A tryptophan on a helix near the target's N-terminus stood out at this site, offering its broad indole ring to two of the binder's helices. The target was the Filamentation induced by cAMP protein Fic from Hyphomicrobiales, possibly a single domain of it, and the binder was a 90-residue helical minibinder. Every structure and effect here was computed, and nothing was measured in a lab.

Target sequence: MNASSRQRQFRRNWLSYVVLSIRAGTLLPGTPTIPDQIVDSRIPYFDALDAADLAWRKGRLDVSKMETLLGSLLAHQLAGFYRSVGGRLPE

Starting binder: MSRKELRKEIKKVAKEIVKNPKNAKEILKKSKLAKLKSKLAYMFLGYHVARKFYKELDAVEKKYGKDSPEAKELREEHFEPLFIIMDRIA

Co-folded model of the target and the binder:
């Protein structure tokens, strides 16, 4: 892949990536959603971003703190989903 | 994973989490949703990097011009981490 083609693909994929991230958050069932929870409590999210930024400055891509945070937020969203259907899930 | 299989797994995992919330991390780890947690982490990190890049690029383009060496350098600086993140999501 030549440099010009890679640069054009990168810009298009980058925009698609932003849109996909937003849509992924809206495709999962349950409330509060992960974005809702982040807006409500921003400090752990910024801490997780800072940890990833620090690792990158040291030459490592390390998302483990963000993974841990998002795992707990996802669990909370899914628990809300289960409760909203009254504990009944269609078979 | 198909959408039908994803929907079933989400419902199963949601039930297990409500029944035993202190084990939610392990429940997610053992489920078919394990990779979803990691992909979400890369999606949010990529969103952060992309928003930061656009904010900085807008400022540099207003000050120096869209075709300026400063704007070109900034685009090249952000290419590597964004490419790596996108590869991890795919």
């Amino acid at each position: 892949m030549n440099a010009s083609s890679r640069q054009r693909q990168f810009r298009r994929n980058w925009l698609s990536y932003v849109v996909l991230s937003i849509r992924a958050g809206t495709l999962l069932p349950g409330t509060p959603t992960i974005p809702d929870q982040i807006v409500d409590s921003r400090i752990p999210y910024f801490d997780a971003l800072d940890a990833a930024d620090l690792a990158w400055r040291k030459g490592r891509l390390d998302v483990s703190k963000m993974e841990t945070l998002l795992g707990s937020l996802l669990a909370h969203q899914l628990a809300g989903f289960y409760r909203s259907v009254g504990g009944r899930l269609p078979e | 994973m198909s959408r039908k299989e994803l929907r079933k797994e989400i419902k199963k995992v949601a039930k297990e989490i409500v029944k035993n919330p202190k084990n939610a991390k392990e429940i997610l780890k053992k489920s078919k949703l394990a990779k979803l947690k990691s992909k979400l982490a890369y999606m949010f990190l990529g969103y952060h990097v992309a928003r930061k890049f656009y904010k900085e690029l807008d400022a540099v383009e207003k000050k120096y011009g869209k075709d300026s060496p400063e704007a070109k350098e900034l685009r090249e600086e952000h290419f590597e981490p964004l490419f790596i993140i996108m590869d991890r999501i795919a």

Binder helices 1 and 2 lay mainly against the target's C-terminal helix. Helix 3 crossed a largely hydrophobic surface, with hydrogen bonds to target E67 and D53, and reached that tryptophan, W14. Helix 4 also met W14, along with target F10, W56 and L61. Each round made one change to the template, the best binder so far, which at first was the starting design.

Round 1 tried K11R in helix 1, and the predicted effect was neutral. The lysine had rested on target F81, while the arginine kept that contact and also reached target L89. Both side chains are long, flexible and positive, and the extra reach apparently counted for little. The change was not kept.

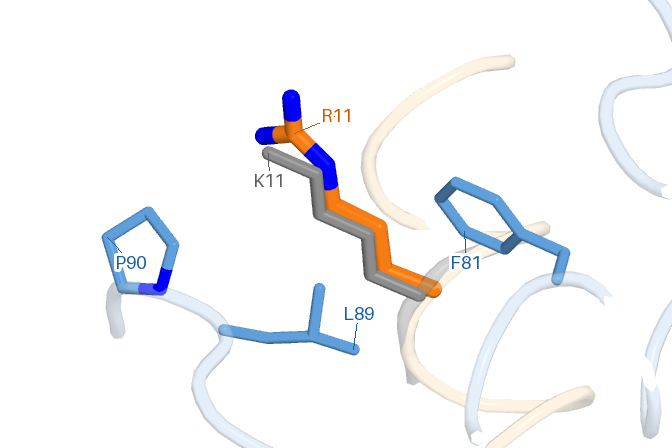
Binder change K11R, with the old side chain in gray, the new one in orange and target F81, L89 and P90 in blue. Throughout, dashed lines are the polar contacts of just the one model drawn; a bond that most other predictions lack is treated as absent in the text.

In round 2, I17M in helix 1 was computed to be unfavorable. Either residue touched target A75, but the flexible methionine may have fitted less snugly than the branched isoleucine. Elsewhere, binder M86 lost target F10, and binder K66 came near the like-charged target R8, so the cost may not have been local. The template kept I17.

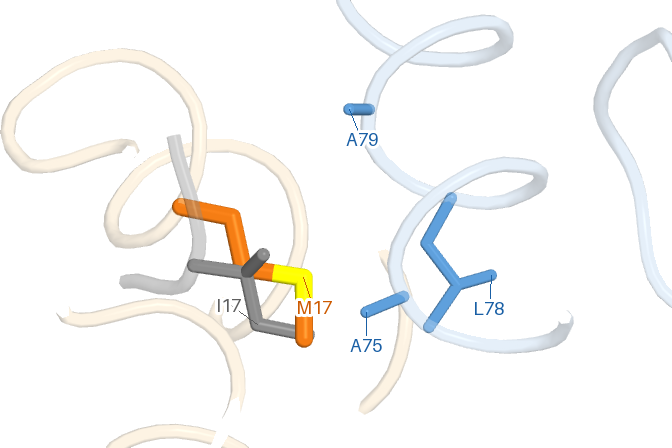
Binder change I17M beside target A75, L78 and A79.

Round 3 made L40A in helix 3, with a strongly negative predicted effect. The leucine had only grazed target I34 and L70, yet the alanine variant could not be placed on the target with confidence. Such light contacts did not explain the loss, though the leucine may have supported the binder's own packing. L40 stayed.

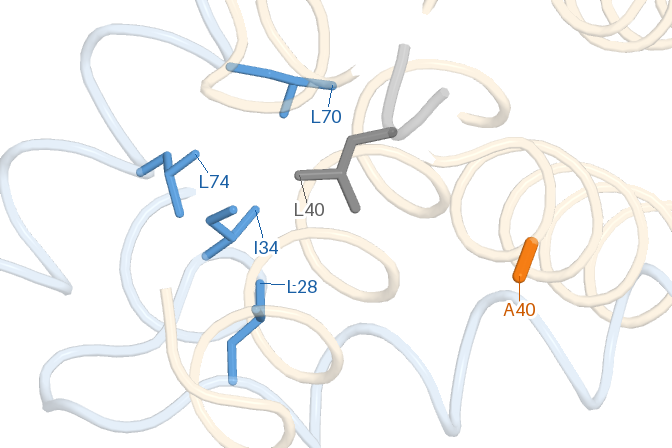
Binder change L40A, overlaid on the template's pose, with target L28, I34, L70 and L74.

For I84Y in helix 4, tried in round 4, the predicted effect was negative. The tyrosine lay against target W56 as the isoleucine had, while binder F79 lost its contact with target F10. The larger ring found no new partner and may have nudged the helix out of position. It was discarded.

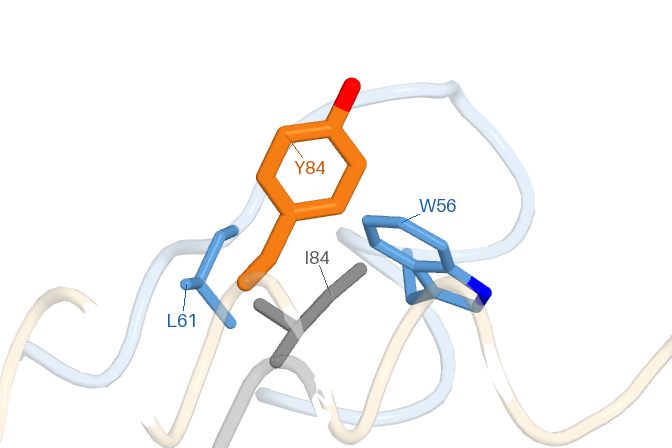
Binder change I84Y next to target W56 and L61.

Round 5 tested F83Y, also in helix 4, and the computation showed no real difference. The phenylalanine had leaned on target F10, whereas the tyrosine lay against target R6 and formed a hydrogen bond with it. One interaction seemed to have been traded for another of similar worth, and the template stood.

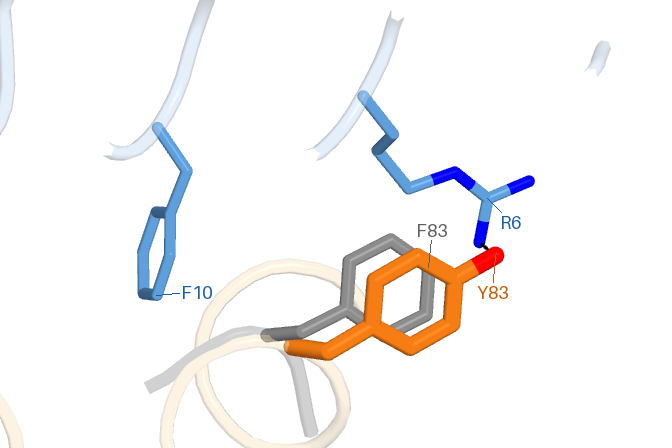
Binder change F83Y with target R6 and F10.

K15E, in round 6, was computed to be neutral. This helix 1 position touched target Y82 before and after the charge reversal. The contact probably relied on the methylene groups that lysine and glutamate share, more than on their charged tips. K15 was retained.

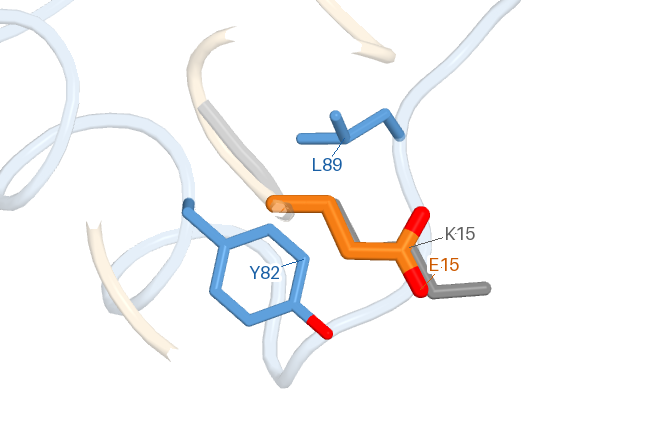
Binder change K15E near target Y82 and L89.

Round 7 put V18D into helix 1 and left the prediction about level. The valine had nestled among target A79, Y82 and R83. The aspartate gave up A79, stayed on Y82 and made a salt bridge with R83, which plausibly offset the lost nonpolar packing. The template kept its valine.

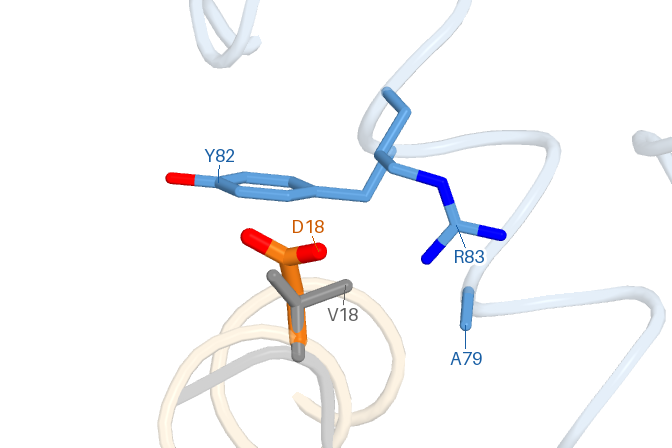
Binder change V18D among target A79, Y82 and R83.

In round 8, L28F in binder helix 2 had no appreciable predicted effect. The leucine had covered target G71, L74 and A75, and the phenylalanine shifted along that helix to L74, A75 and L78. Contacts elsewhere were both gained and lost, suggesting that the ring was accommodated without improving the overall fit. It was not adopted.

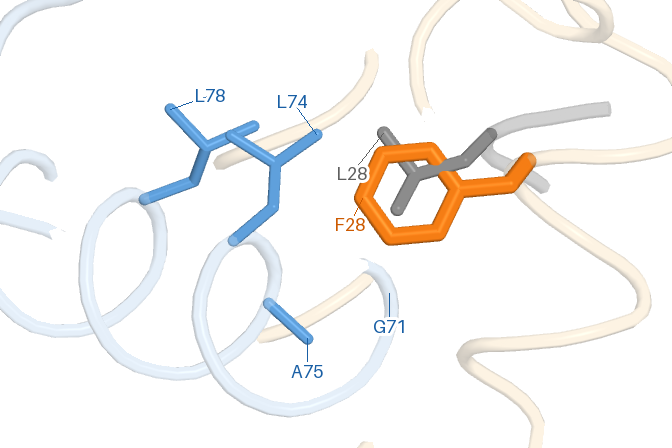
Binder change L28F against target G71, L74, A75 and L78.

Round 9 introduced K37W in helix 3, which was computed to be highly unfavorable. The lysine had lain along target E67 and G71, while the tryptophan variant yielded no reliable placement on the target. A slim, positive side chain probably suited this close approach to an acidic residue better than a rigid indole did. K37 remained.

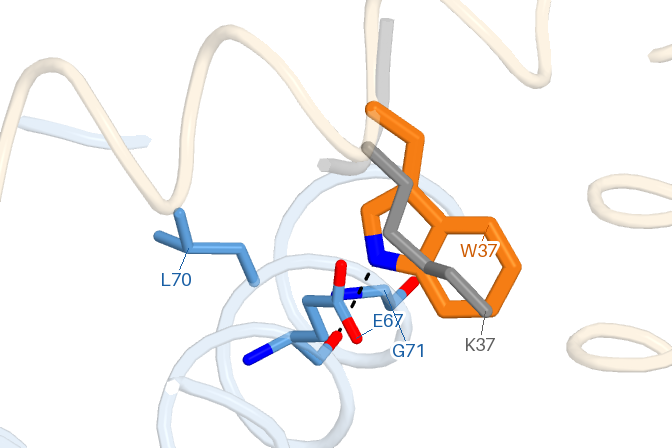
Binder change K37W beside target E67, L70 and G71.

Round 10 tried K11F in helix 1, and the predicted effect was positive. Where the lysine had met only target F81, the phenylalanine touched F81, Y82 and the target loop residues G87, R88 and L89. Since arginine had made no difference here, the gain likely came from a flat, hydrophobic ring filling the corner between the target's aromatic residues and that loop. The K11F design became the template.

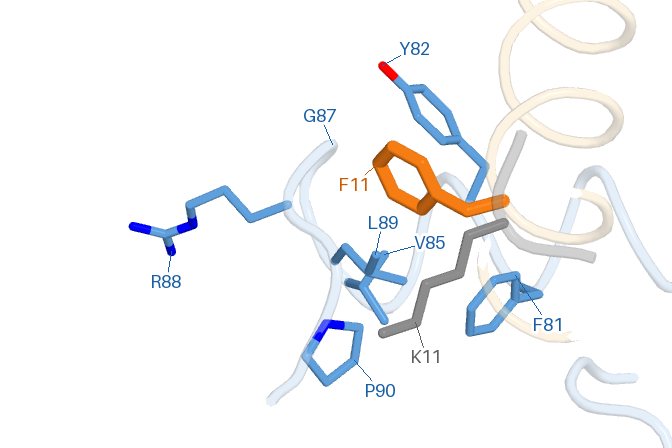
Binder change K11F with target F81, Y82, V85 and G87 through P90.

G46A in helix 3, the change in round 11, was computed to be neutral against the new template. The glycine had just brushed target W14 and V18, and the alanine brushed only target V18. Binder A50 and I85 lost contact with target W14, and binder I84 with target L61, but the added methyl seemed tolerable. It was not carried forward.

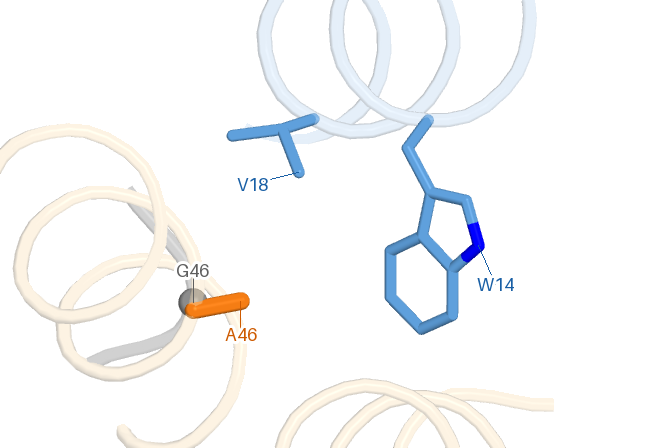
Binder change G46A near target W14 and V18.

Round 12 made A14T in helix 1, with a negative predicted effect. The alanine had sat on target L78, and the threonine extended to target Y82 and L89 as well. Nearby, binder F11 lost target Y82 and G87 while gaining P90, and binder I10 lost target F81. The branched side chain appeared to crowd its neighbors, and A14 stayed.

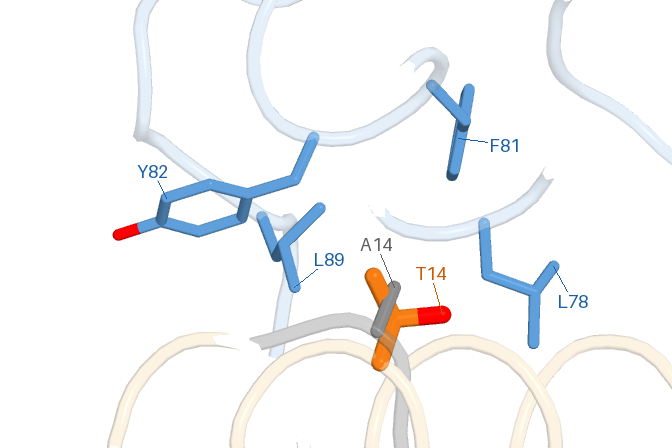
Binder change A14T among target L78, F81, Y82 and L89.

In round 13, K52R in helix 3 made no meaningful difference to the prediction. Lysine and arginine each formed a salt bridge with target D53, so either positive group seemed to serve. The template was left alone.

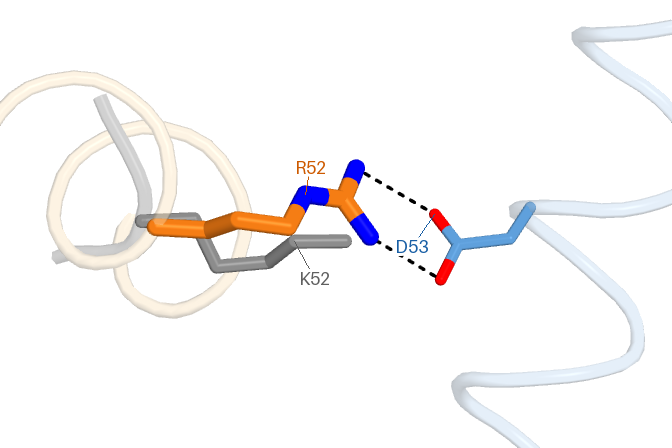
Binder change K52R opposite target D53.

Round 14 tested A14V in helix 1, and the predicted effect was strongly negative. The valine added target Y82 to the alanine's contact with target L78, but binder V18, a turn away, came off target A79 and R83. Taken with threonine, this suggested a gap too tight for a beta-branched residue, although the contacts did not show why valine cost more. The change was dropped.

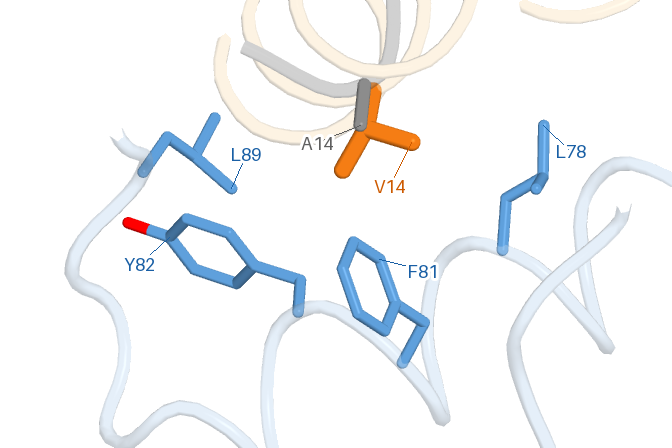
Binder change A14V with target L78, F81, Y82 and L89.

F83H in helix 4 was computed to be neutral in round 15. In the current template the phenylalanine had no consistent partner on the target, whereas the histidine touched target F10. Binder Y54 gained a hydrogen bond to the backbone of target R11, and binder V18 lost target R83. As with tyrosine, the kind of ring seemed to matter little, and F83 was retained.

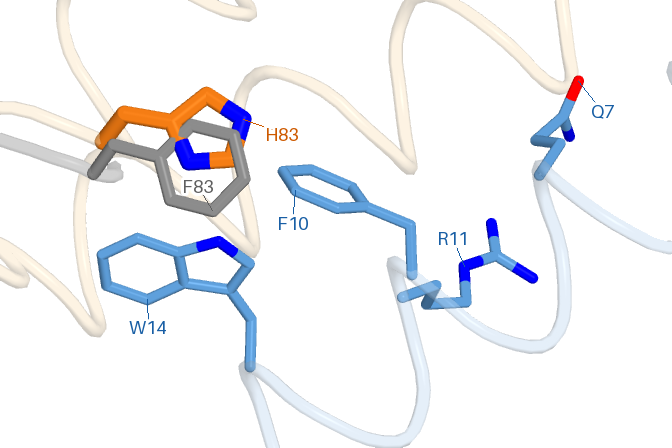
Binder change F83H near target Q7, F10, R11 and W14.

Round 16 placed M86F in helix 4, and the predicted effect was negligible. The methionine had spanned target F10 and W14, while the phenylalanine spanned W14 and Y17. Swapping one aromatic neighbor for another looked like an even exchange, and the template kept M86.

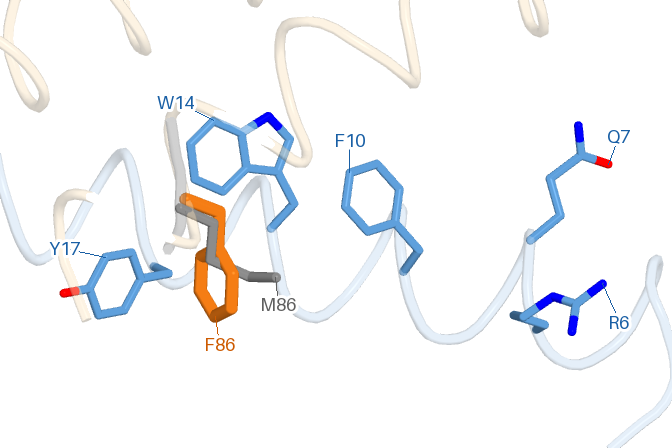
Binder change M86F alongside target F10, W14 and Y17.

In round 17, F44V in helix 3 was computed to be unfavorable. The phenylalanine had occupied a hydrophobic pocket formed by target I34, I38, Y45 and L70, whereas the valine reached only target Y45 and M66. Binder H48 and K52 also lost their hydrogen bond and salt bridge to target D53. Underfilling the pocket may have unsettled the helix farther along, and F44 stayed.

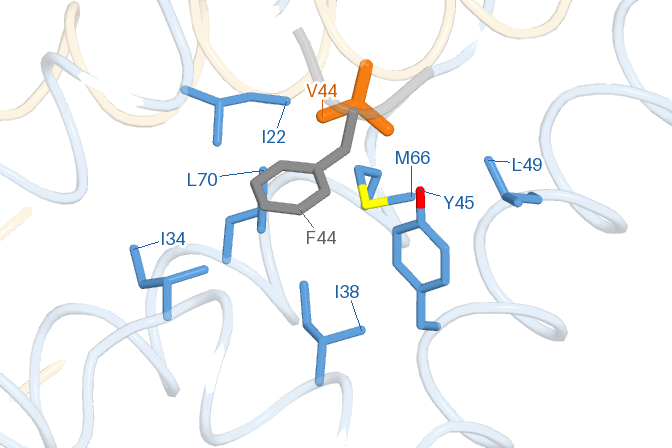
Binder change F44V amid target I34, I38, Y45, M66 and L70.

Round 18 made P81R in helix 4, which was computed to be favorable. The proline had touched only target W56. The arginine kept that contact, lay against target D53 in a salt bridge, and formed a hydrogen bond to the backbone of target A52. Its long stem and charged tip probably suited an aromatic surface next to an acid, and removing a proline may also have helped the helix. P81R joined the template.

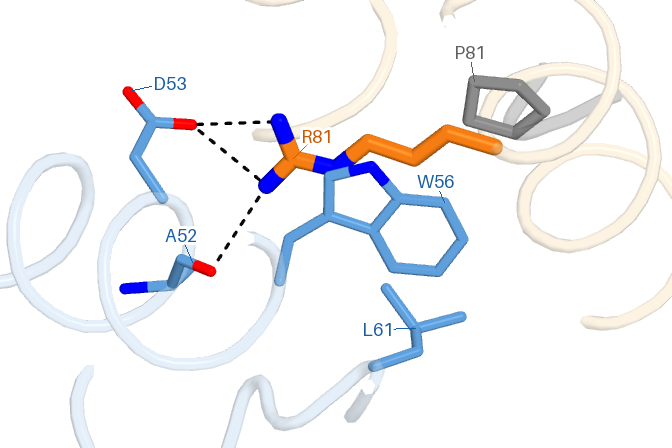
Binder change P81R with target A52, D53, W56 and L61.

The best design overall was K11F+P81R. It was computed to be far more favorable than the starting binder, and its interface was predicted with confidence.

Final binder: MSRKELRKEIFKVAKEIVKNPKNAKEILKKSKLAKLKSKLAYMFLGYHVARKFYKELDAVEKKYGKDSPEAKELREEHFERLFIIMDRIA

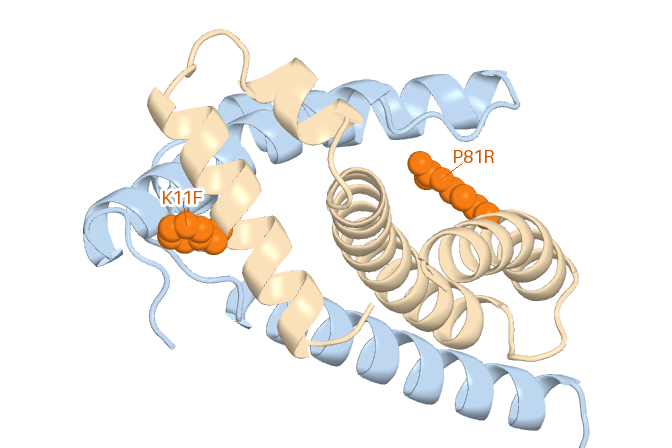
The whole final complex, with the target in pale blue, the binder in pale orange and the side chains from K11F+P81R as orange spheres.

The predictions favored a binder with well-fitted hydrophobic side chains and polar partners for the target's acids. Phenylalanine suited binder position 11, against target F81, Y82 and the following loop, and position 44, in the pocket of target I34, I38, Y45 and L70. Arginine suited position 81, where it lay on target W56 and joined binder H48 and K52 around target D53. The predictions also favored keeping a small alanine at binder position 14, a slender lysine at 37, leucine at 40, and isoleucine at 17 and 84. Binder positions 15, 18, 28, 46, 52, 83 and 86 accepted the substitutions tried without predicted benefit.

They weighed against branching at binder position 14, tryptophan at 37, smaller side chains at 40 or 44, methionine at 17 and tyrosine at 84. Extra contacts alone were a poor guide, since both changes at position 14 touched more of the target and fared worse. The favored side chains matched the local chemistry and reached new target surface while leaving their neighbors' packing largely in place.